Biochemist: The target is an anti-sigma factor antagonist: MKCVVEQHEGFTIVRIEGRIDIGDGDIKLRHGVREAALFDCPGIILDFTKVTYMDSSGIGELVSIYSELQKSGKNMCLAHLNAKIYDLMTLTQLIAVLPVFDSVEDAMMTMIKAA

The starting antibody Fv, numbered sequentially along its heavy (H:) and light (L:) chains, is: VH: QVQLQESGPGLVAPSQSLSITCTVSGFSFSDYDYNWVRQPPGKGLEWLGMIDDDGDTYYNSALKSRLSISKDNSKSQVFLKMNSLHTDDTARYYCARSVFGILLYWGQGTTVTVSS VL: DIVLTQSPASLSASVGETVTITCRASGNIGSNLAWYQQKQGKSPQLLVYYASKLADGVPSRFSGSGSGTQYSLKINSLQPDDFGSYYCQHGYYPITFGGGTKLEIK

This is the structural model for those sequences.
């Protein structure tokens, strides 16, 4: 699993490639988001374009890092979920909790207008 | 609304090959994972393999040399082929749609008997 | 490959009783465990996923628990409709099922 942290137009984007699962993907996701949180930005966008798998440990880590960012006054959202990830978010009831957008661009435009 | 329907030969001779088709109705066939699971009479469930949305395949380790799973997105069909049949391959064969190993939707299954 | 050892293989109980079925994994599966119910002559149906989450429409008298390598399914206040077979399954590839538990109502 690979996380790339990028800054664009005042937002920090975490581009995720591979599996968000027990033992490797969950740990690397946590570290990638914490690295992103070091930047002075109002929001972090997790780009799921290249995510291929997620398990209960990955779900747990998403909830944990979302809560951690909320406590520090930062927003987090997800972008570009494929159908399997979207269905998993619906099944686990996270779709009602975590903001989800069709693309990174949509996420940024929505957060700019809200700012 | 997702419905899966298995169609197979019913009776097959030993040493021949088995071919079963799973036809999927509903929407977004190509976006999901499809699994084959069998159940011998009076026995438990045995996972055979799956094909993911990208077309990558995964197989039961003990059976992988005899198995081939493929799909046709344009027909919304998943195919199971099993070579070198033995009478122990007599079972009810199910297809099931999954997301990340959670098998939410099952077909009714089709019975295959391997007998001379 | 992960082996799931399910116990007991069969169980008889009366309506209103509470029963527990166990599933032990040969390695840590991170709560990536599902339970399926199969009634006679029917296809399996998902009851529980991620060890403890109930599938839609499953009565709250069903509950799953466990983590690591030890998991259980509990059925409170057993009903006549609960009789059938139960299977655990881990969600990592290659997938395996437990050997099953046949629940018979006295």
């Amino acid at each position: 699993m690979k996380c790339v942290v990028e800054q664009h137009e005042g937002f920090t984007i975490v581009r995720i490639e591979g599996r968000i699962d027990i033992g490797d993907g969950d740990i690397k996701l946590r570290h990638g988001v914490r690295e992103a949180a070091l930047f002075d930005c109002p929001g972090i966008i997790l780009d799921f374009t290249k995510v291929t798998y997620m398990d209960s440990s990955g779900i747990g880590e998403l909830v944990s890092i979302y809560s951690e960012l909320q406590k520090s006054g930062k927003n987090m959202c997800l972008a570009h979920l494929n159908a399997k990830i979207y269905d998993l978010m619906t099944l686990t009831q996270l779709i009602a909790v975590l903001p989800v957008f069709d693309s990174v661009e949509d996420a940024m435009m929505t957060m700019i207008k809200a700012a | 609304q997702v419905q899966l329907q298995e169609s197979g030969p019913g009776l097959v001779a030993p040493s021949q090959s088995l071919s079963i088709t799973c036809t999927v109705s509903g929407f977004s066939f190509s976006d999901y994972d499809y699994n084959w699971v069998r159940q011998p009479p009076g026995k438990g469930l045995e996972w055979l393999g799956m094909i993911d949305d990208d077309g990558d395949t995964y197989y039961n380790s003990a059976l992988k040399s005899r198995l081939s799973i493929s799909k046709d997105n344009s027909k919304s069909q998943v195919f199971l082929k099993m070579n070198s049949l033995h009478t122990d391959d007599t079972a009810r064969y199910y297809c099931a749609r999954s997301v990340f190993g959670i098998l939410l939707y099952w077909g009714q299954g089709t019975t295959v008997t391997v007998s001379s | 490959d992960i082996v799931l050892t399910q116990s007991p293989a069969s169980l008889s109980a009366s309506v209103g009783e509470t029963v527990t079925i166990t599933c032990r994994a040969s390695g840590n599966i991170g709560s990536n465990l599902a339970w399926y119910q199969q009634k006679q002559g029917k296809s399996p149906q998902l009851l529980v996923y991620y060890a403890s989450k109930l599938a839609d429409g499953v009565p709250s008298r069903f509950s799953g628990s466990g983590s690591g390598t030890q998991y259980s399914l509990k059925i409170n206040s057993l009903q006549p409709d609960d009789f059938g077979s139960y299977y655990c399954q881990h969600g990592y590839y290659p997938i395996t099922f437990g050997g099953g538990t046949k629940l018979e109502i006295k």

Structural biologist: All the structures and outcomes we discuss are computed predictions, unverified by measurement.

Biochemist: What is the verdict on H:I102L/L:S31A?

Structural biologist: Beneficial, as predicted, so this design becomes the incumbent. In CDR-H3, H:Ile102 rests against target Leu91, whereas leucine only grazes Leu88 and Leu91. L:Ala31 brushes target Ser56, as the serine does. H:Asp53 and H:Leu104 lose their packing against target Lys84 and Leu91, respectively, so the contacts don't explain the gain.

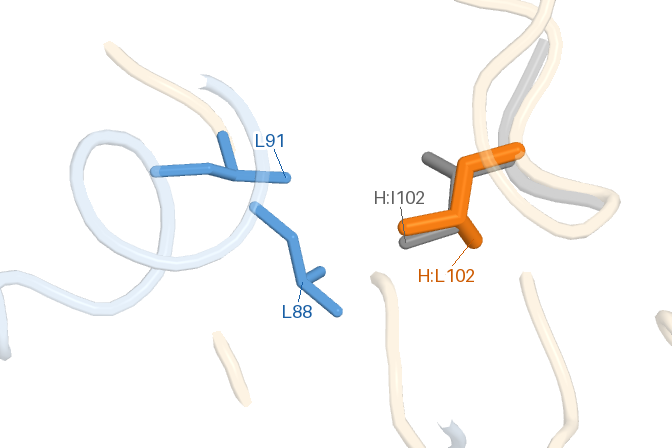
H:I102L, with the old side chain gray, the new one orange, and target Leu88 and Leu91 blue. These views use one predicted model apiece and draw its polar contacts as dashes; the text counts only contacts that most of the models share.

Biochemist: How does H:D33E/L:G30H affect binding strength?

Structural biologist: Predicted binding strength decreases sharply. In the incumbent, H:Asp33 of CDR-H1 forms a salt bridge with target Lys84, and L:Gly30 skims target Ile22 and Ser56. The variant has no reliable pose. Glutamate may be too long for the bridge, or histidine too bulky for glycine's place.

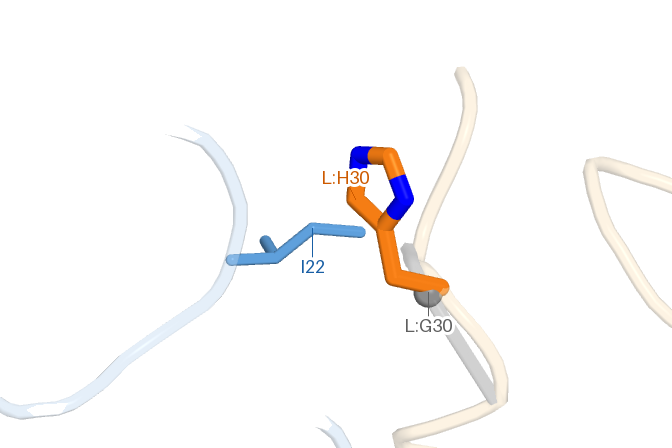
L:G30H overlaid on the earlier design's pose, beside target Ile22.

Biochemist: Does L:Y50L retain, exceed or fall short of the incumbent's binding?

Structural biologist: It is predicted to fall far short. L:Tyr50 in CDR-L2 lies against target Ser56, Leu88 and Thr92, and with leucine the antibody cannot be placed confidently. This partly polar, partly greasy patch probably suits a broad ring with a hydroxyl better than a branched hydrocarbon.

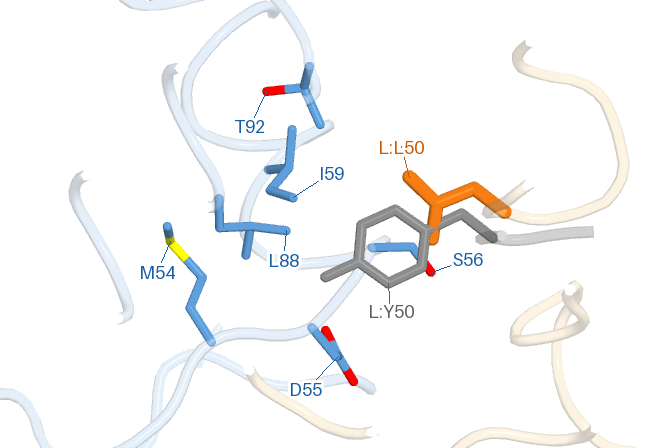
L:Y50L among target residues including Ser56, Leu88 and Thr92.

Biochemist: Does H:R97L/L:Y50R push affinity up or down?

Structural biologist: Far down, in the prediction. H:Arg97 of CDR-H3 sits at the edge of target Asp87, and leucine removes that complementary charge. Arginine at L:50 puts a charge where the ring meets target Leu88. Either could hurt, but no dependable complex emerges to show how.

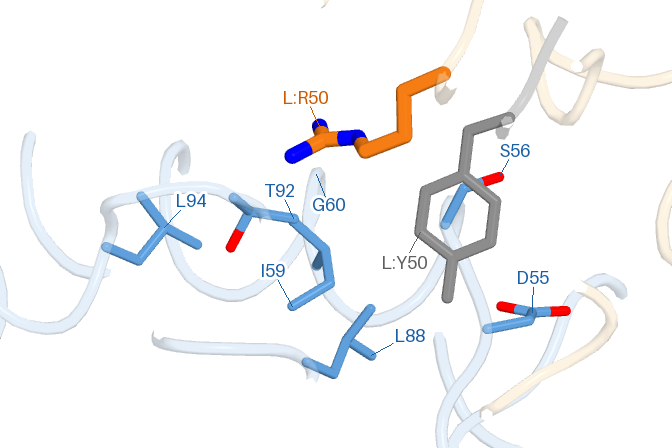
L:Y50R with target Asp55, Ser56, Leu88 and Thr92 among the residues drawn.

Biochemist: And H:D33E/L:Y50A: tighter, looser or the same?

Structural biologist: Much looser, as modelled, with an uncertain pose. Alanine removes the ring covering target Ser56, Leu88 and Thr92, while glutamate lengthens the partner of target Lys84. Losing the ring could be enough, so I can't assign the glutamate a cost of its own.

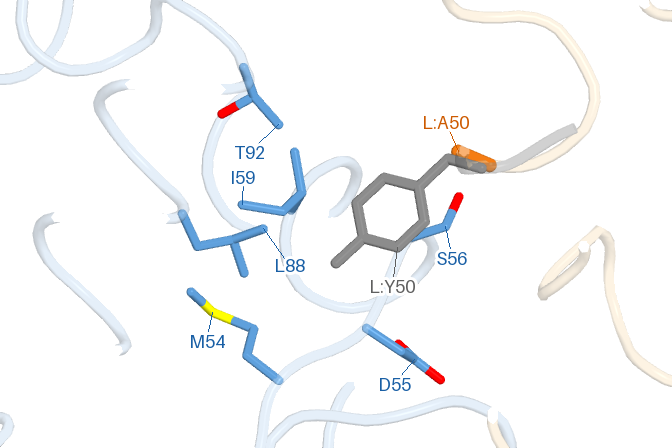
L:Y50A superimposed on the earlier pose, near target Ser56, Leu88 and Thr92.

Biochemist: Your verdict on H:L102Q/H:L104G?

Structural biologist: Strongly detrimental, by prediction. Both CDR-H3 leucines lightly touch target Leu91, and H:Leu102 also reaches Leu88. The variant finds no convincing placement. A polar glutamine and a flexible glycine may erode this hydrophobic edge or unsettle the loop.

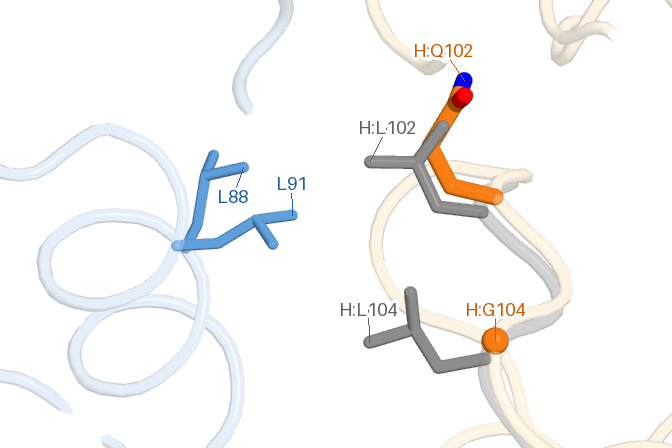
H:L102Q/H:L104G laid onto the earlier pose, with target Leu88 and Leu91.

Biochemist: What is the impact of H:D31Y/L:N28R?

Structural biologist: Computed binding strength decreases greatly. H:Asp31 in CDR-H1 leans on target Ala83, while L:Asn28 in CDR-L1 has no lasting contact. The pair adds bulk and makes the antibody more positive, but the new arrangement is unresolved, and these sparse contacts don't explain the loss.

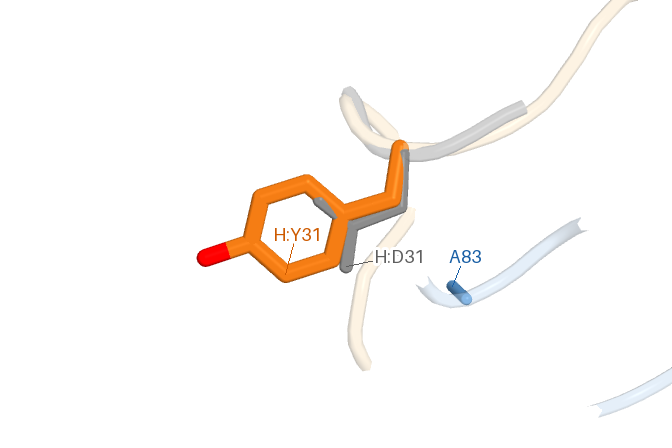
H:D31Y beside target Ala83.

Biochemist: Does L:Y49F/L:Y50L match the incumbent, exceed it or fall short?

Structural biologist: Its predicted binding falls far short. The framework residue L:Tyr49 hydrogen-bonds to the backbone of target Leu91; phenylalanine still packs there but has no hydroxyl for the bond. Leucine at L:50 keeps target Ser56 but loses Leu88 and Thr92, and the backbone bond from L:Gly91 to target Tyr53 disappears. New packing, H:Leu104 on target Leu91 and L:Lys53 on target Thr92, apparently cannot compensate. Since L:Y50L is damaging alone, the hydroxyl's worth remains unclear.

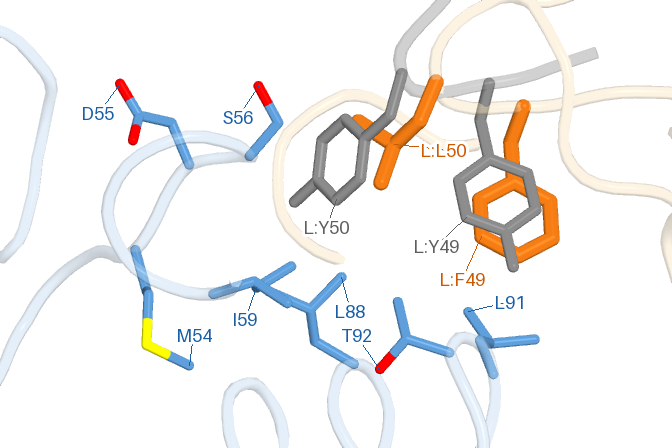
L:Y49F/L:Y50L with target residues including Ser56, Leu88, Leu91 and Thr92.

Biochemist: In your opinion, does H:Y32K move affinity up or down?

Structural biologist: Down, by a large predicted margin. H:Tyr32 in CDR-H1 covers target Ala83 and Asp87 and hydrogen-bonds to that aspartate. Lysine could in principle pair with the acid, yet it yields no trustworthy pose. Opposite charge alone seems a poor replacement for the ring and hydroxyl.

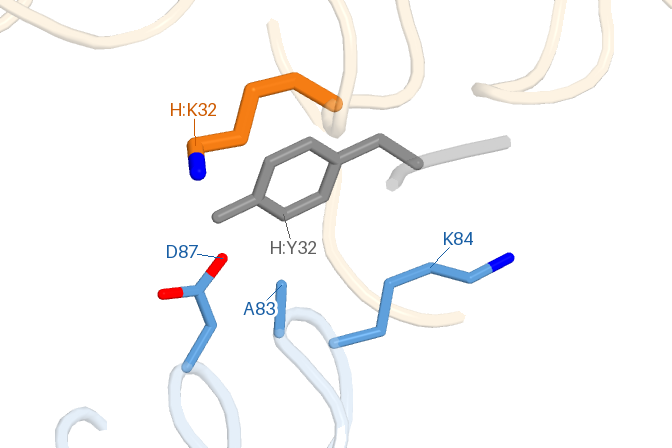
H:Y32K facing target Ala83, Lys84 and Asp87.

Biochemist: Is binding tighter, looser or the same with H:F100M?

Structural biologist: Far looser is the expectation. H:Phe100 in CDR-H3 nestles among target Tyr53, Lys84, Ile85 and Leu88, spanning a loop and a helix. Methionine leaves the binding mode undefined. It is hydrophobic too, so the site probably needs the flat, rigid shape of the ring.

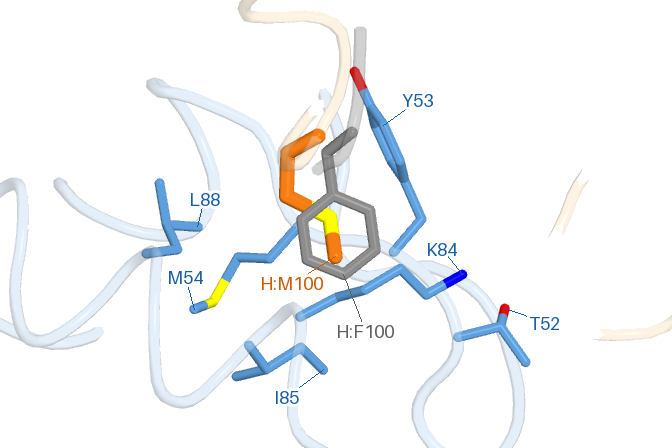
H:F100M amid target residues including Tyr53, Lys84, Ile85 and Leu88.

Biochemist: What is the verdict on H:V99I?

Structural biologist: Beneficial in the prediction, making this the new incumbent. H:Val99 in CDR-H3 packs against target Lys84 alone, whereas isoleucine also reaches Asp87 and Leu88. L:Tyr92 loses its packing against target Asp55. The extra carbon likely fills space along the helix while preserving valine's branching near the backbone.

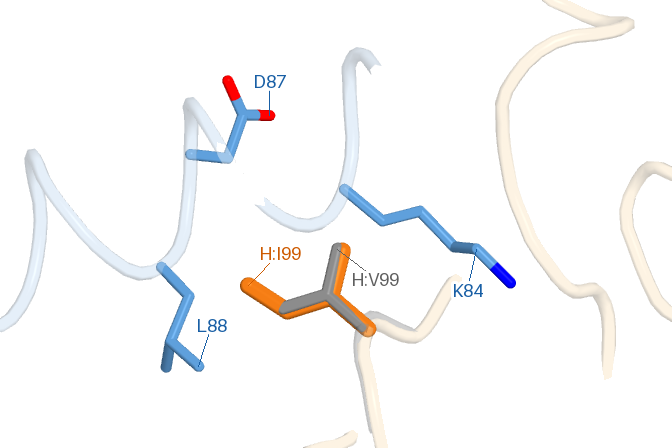
H:V99I alongside target Lys84, Asp87 and Leu88.

Biochemist: What does H:Y32R/L:Y92K do to binding strength?

Structural biologist: Modelled binding strength decreases. H:Arg32 keeps target Ala83 but trades tyrosine's packing and hydrogen bond at Asp87 for a salt bridge. In CDR-L3, L:Tyr92 lies against target Tyr53 and hydrogen-bonds to Asp55; lysine gives up both and approaches the like-charged target Arg19.

Elsewhere, H:Arg97 gains a bridge to target Asp87 and H:Phe100 reaches target Thr52. However, H:Ile99 and L:Tyr50 lose packing on target Lys84 and Asp55, respectively, and L:Gly91 loses its bond to target Tyr53. Added salt bridges need not improve a design.

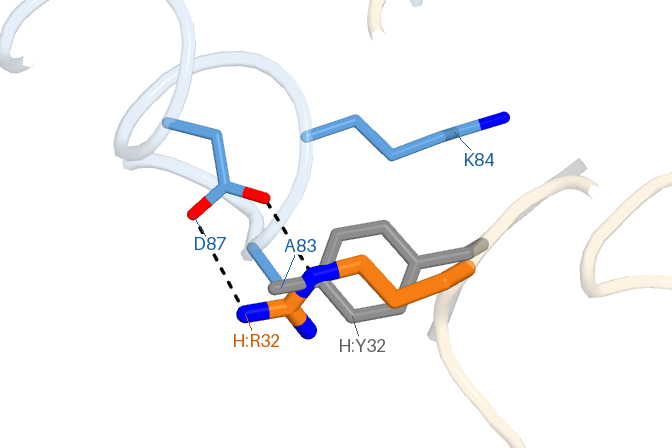
H:Y32R near target Ala83, Lys84 and Asp87.

Biochemist: Does H:I99R/L:Y50K retain the incumbent's binding, exceed it or fall short?

Structural biologist: It falls far short, as computed, without a credible pose. H:Ile99 and L:Tyr50 both press on target Leu88. Long, charged side chains probably suit that leucine poorly, and the arginine may also be repelled by target Lys84.

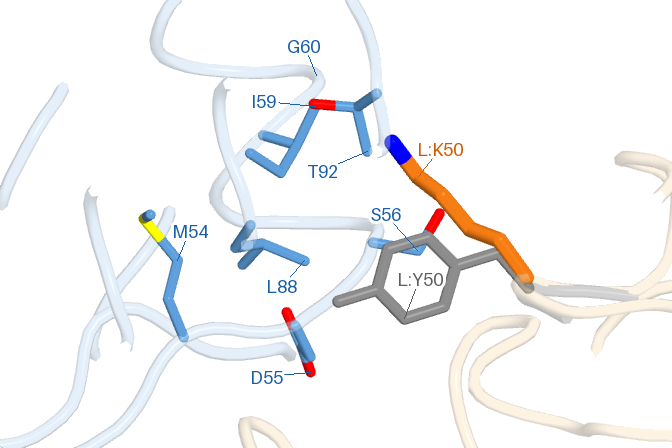
L:Y50K overlaid on the earlier pose, near target Asp55, Ser56 and Leu88.

Biochemist: Up or down for H:D31Y/L:Y92K?

Structural biologist: Neither direction, it seems: predicted affinity is about the same, and the incumbent stays. H:Tyr31 rests on target Ala83 as the aspartate does. L:Lys92 again gives up target Tyr53 and Asp55 to sit near Arg19, and the L:Gly91 backbone bond is lost. Either both substitutions are tolerated or their effects cancel. That casts suspicion on their earlier partners, L:N28R and H:Y32R, without isolating either.

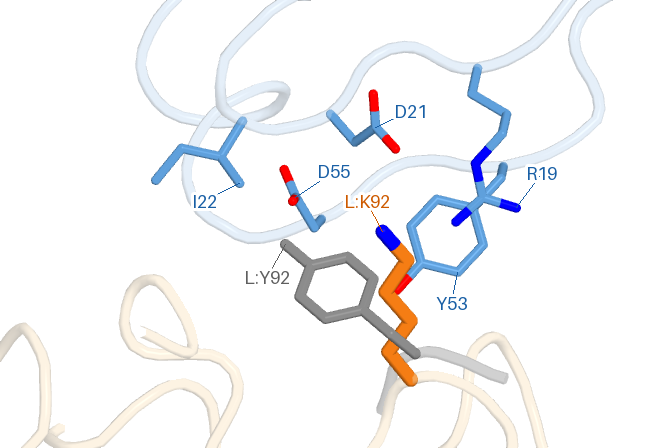
L:Y92K with target residues including Arg19, Tyr53 and Asp55.

Biochemist: For L:G30W/L:N32Y, is it tighter, looser or the same?

Structural biologist: Much looser, the prediction says. In CDR-L1, L:Gly30 grazes target Ile22 and Ser56, and L:Asn32 hydrogen-bonds to target Tyr53. The variant's placement is doubtful. Two large aromatics may crowd a loop that approaches the target this closely.

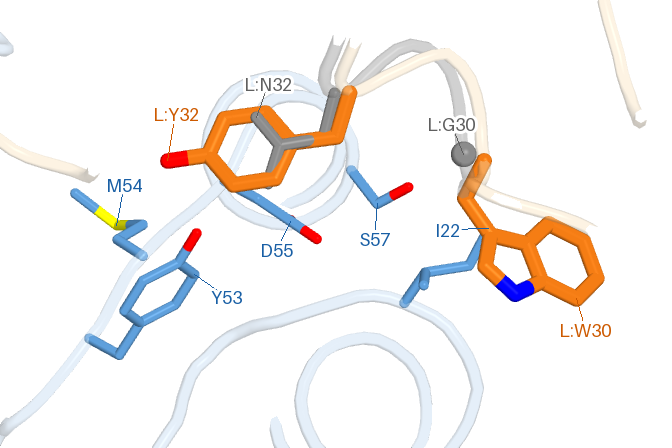
L:G30W/L:N32Y laid onto the earlier pose, near target Ile22, Tyr53 and Asp55.

Biochemist: Your verdict on H:Y32F?

Structural biologist: Predicted to be strongly detrimental. Phenylalanine keeps the ring that covers target Ala83 and Asp87, lacking only the hydroxyl, yet no reliable complex results. This single substitution suggests that the hydrogen bond to Asp87 matters a great deal.

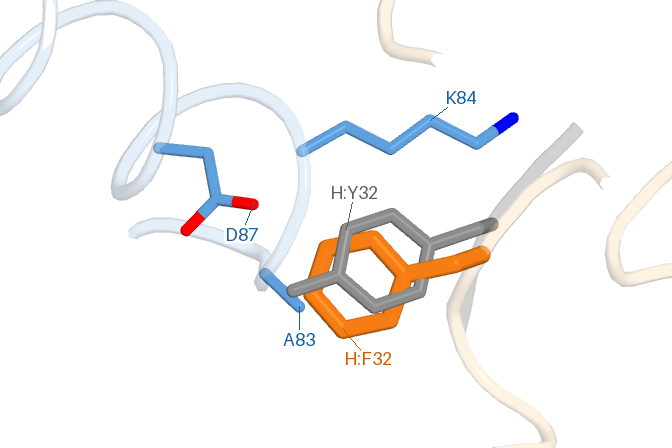
H:Y32F beside target Ala83, Lys84 and Asp87.

Biochemist: What is the impact of L:A55V?

Structural biologist: Expected binding strength is essentially unaffected, and the incumbent stands. Neither alanine nor valine at this CDR-L2 position makes a persistent target contact, so the added bulk presumably has nothing to engage.

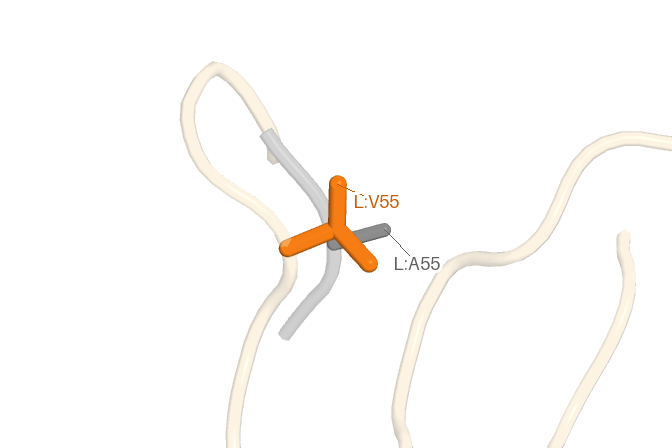
L:A55V, with no target residue close enough to draw.

Biochemist: Does H:S98D/L:P94I retain, exceed or fall short of the incumbent's binding?

Structural biologist: It exceeds it in the prediction and becomes the incumbent. Neither position, in CDR-H3 and CDR-L3 respectively, steadily touches the target before or after. Yet H:Arg97 gains a salt bridge to target Asp87, H:Phe100 reaches target Thr52, and L:Asn32 hydrogen-bonds to target Asp55. Meanwhile H:Ile99 loses its packing on target Lys84, and L:Gly91 and L:Tyr92 lose their bonds to target Tyr53 and Asp55. The loops may settle differently, though neither substitution can take the credit alone.

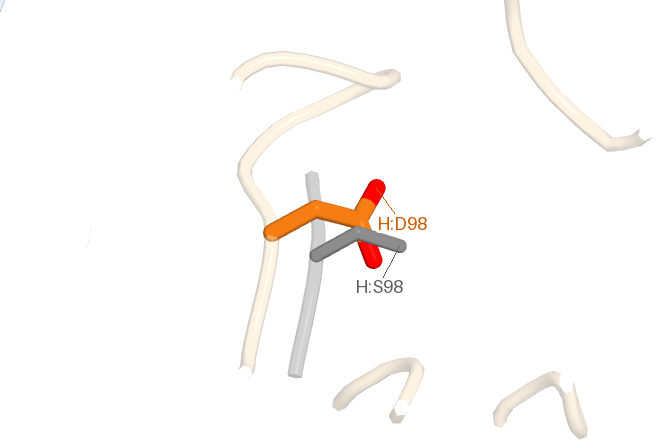
H:S98D, with no target residue near enough to show.

Biochemist: Which design is best overall?

Structural biologist: That one, carrying H:S98D/H:V99I/H:I102L/L:S31A/L:P94I. It has a confidently modelled interface and is predicted to bind far better than the start: VH: QVQLQESGPGLVAPSQSLSITCTVSGFSFSDYDYNWVRQPPGKGLEWLGMIDDDGDTYYNSALKSRLSISKDNSKSQVFLKMNSLHTDDTARYYCARDIFGLLLYWGQGTTVTVSS VL: DIVLTQSPASLSASVGETVTITCRASGNIGANLAWYQQKQGKSPQLLVYYASKLADGVPSRFSGSGSGTQYSLKINSLQPDDFGSYYCQHGYYIITFGGGTKLEIK

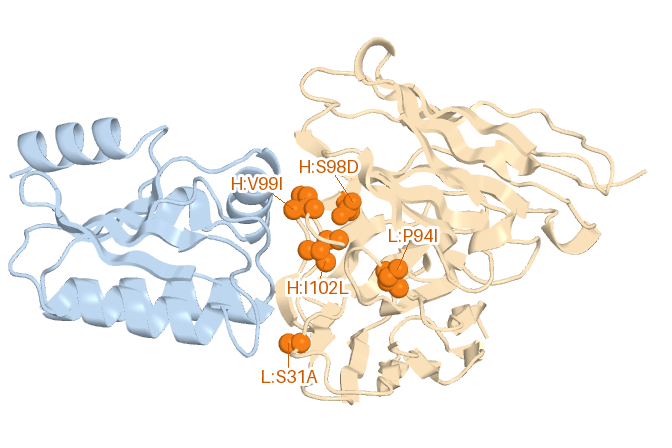
The whole final complex, with the target pale blue, the binder pale orange, and side chains that differ from the start as orange spheres.

Biochemist: So what does this target want from a binder?

Structural biologist: The predictions favor well-shaped hydrophobic packing around target Leu88: phenylalanine at H:100, isoleucine at H:99 and tyrosine at L:50. Around that core they favor precise polar partners, especially the hydroxyl of H:Tyr32 for target Asp87. The best design also pairs H:Arg97 with that aspartate, and H:Asp33 and H:Asp53 with target Lys84. L:Asn32 bonds to target Asp55 and the Ser56 backbone, and L:Tyr49 to the target Leu91 backbone, although no single substitution tests these supporting contacts.

They argue against replacing the aromatics at H:32, H:100 and L:50, even with another hydrophobic residue. Less certainly, because the substitutions come in pairs, they disfavor bulk at L:30 and L:32, positive charge beside target Leu88, and stripping the leucines from H:102 and H:104. The predicted gains come from keeping the aromatic anchors and making modest changes around them.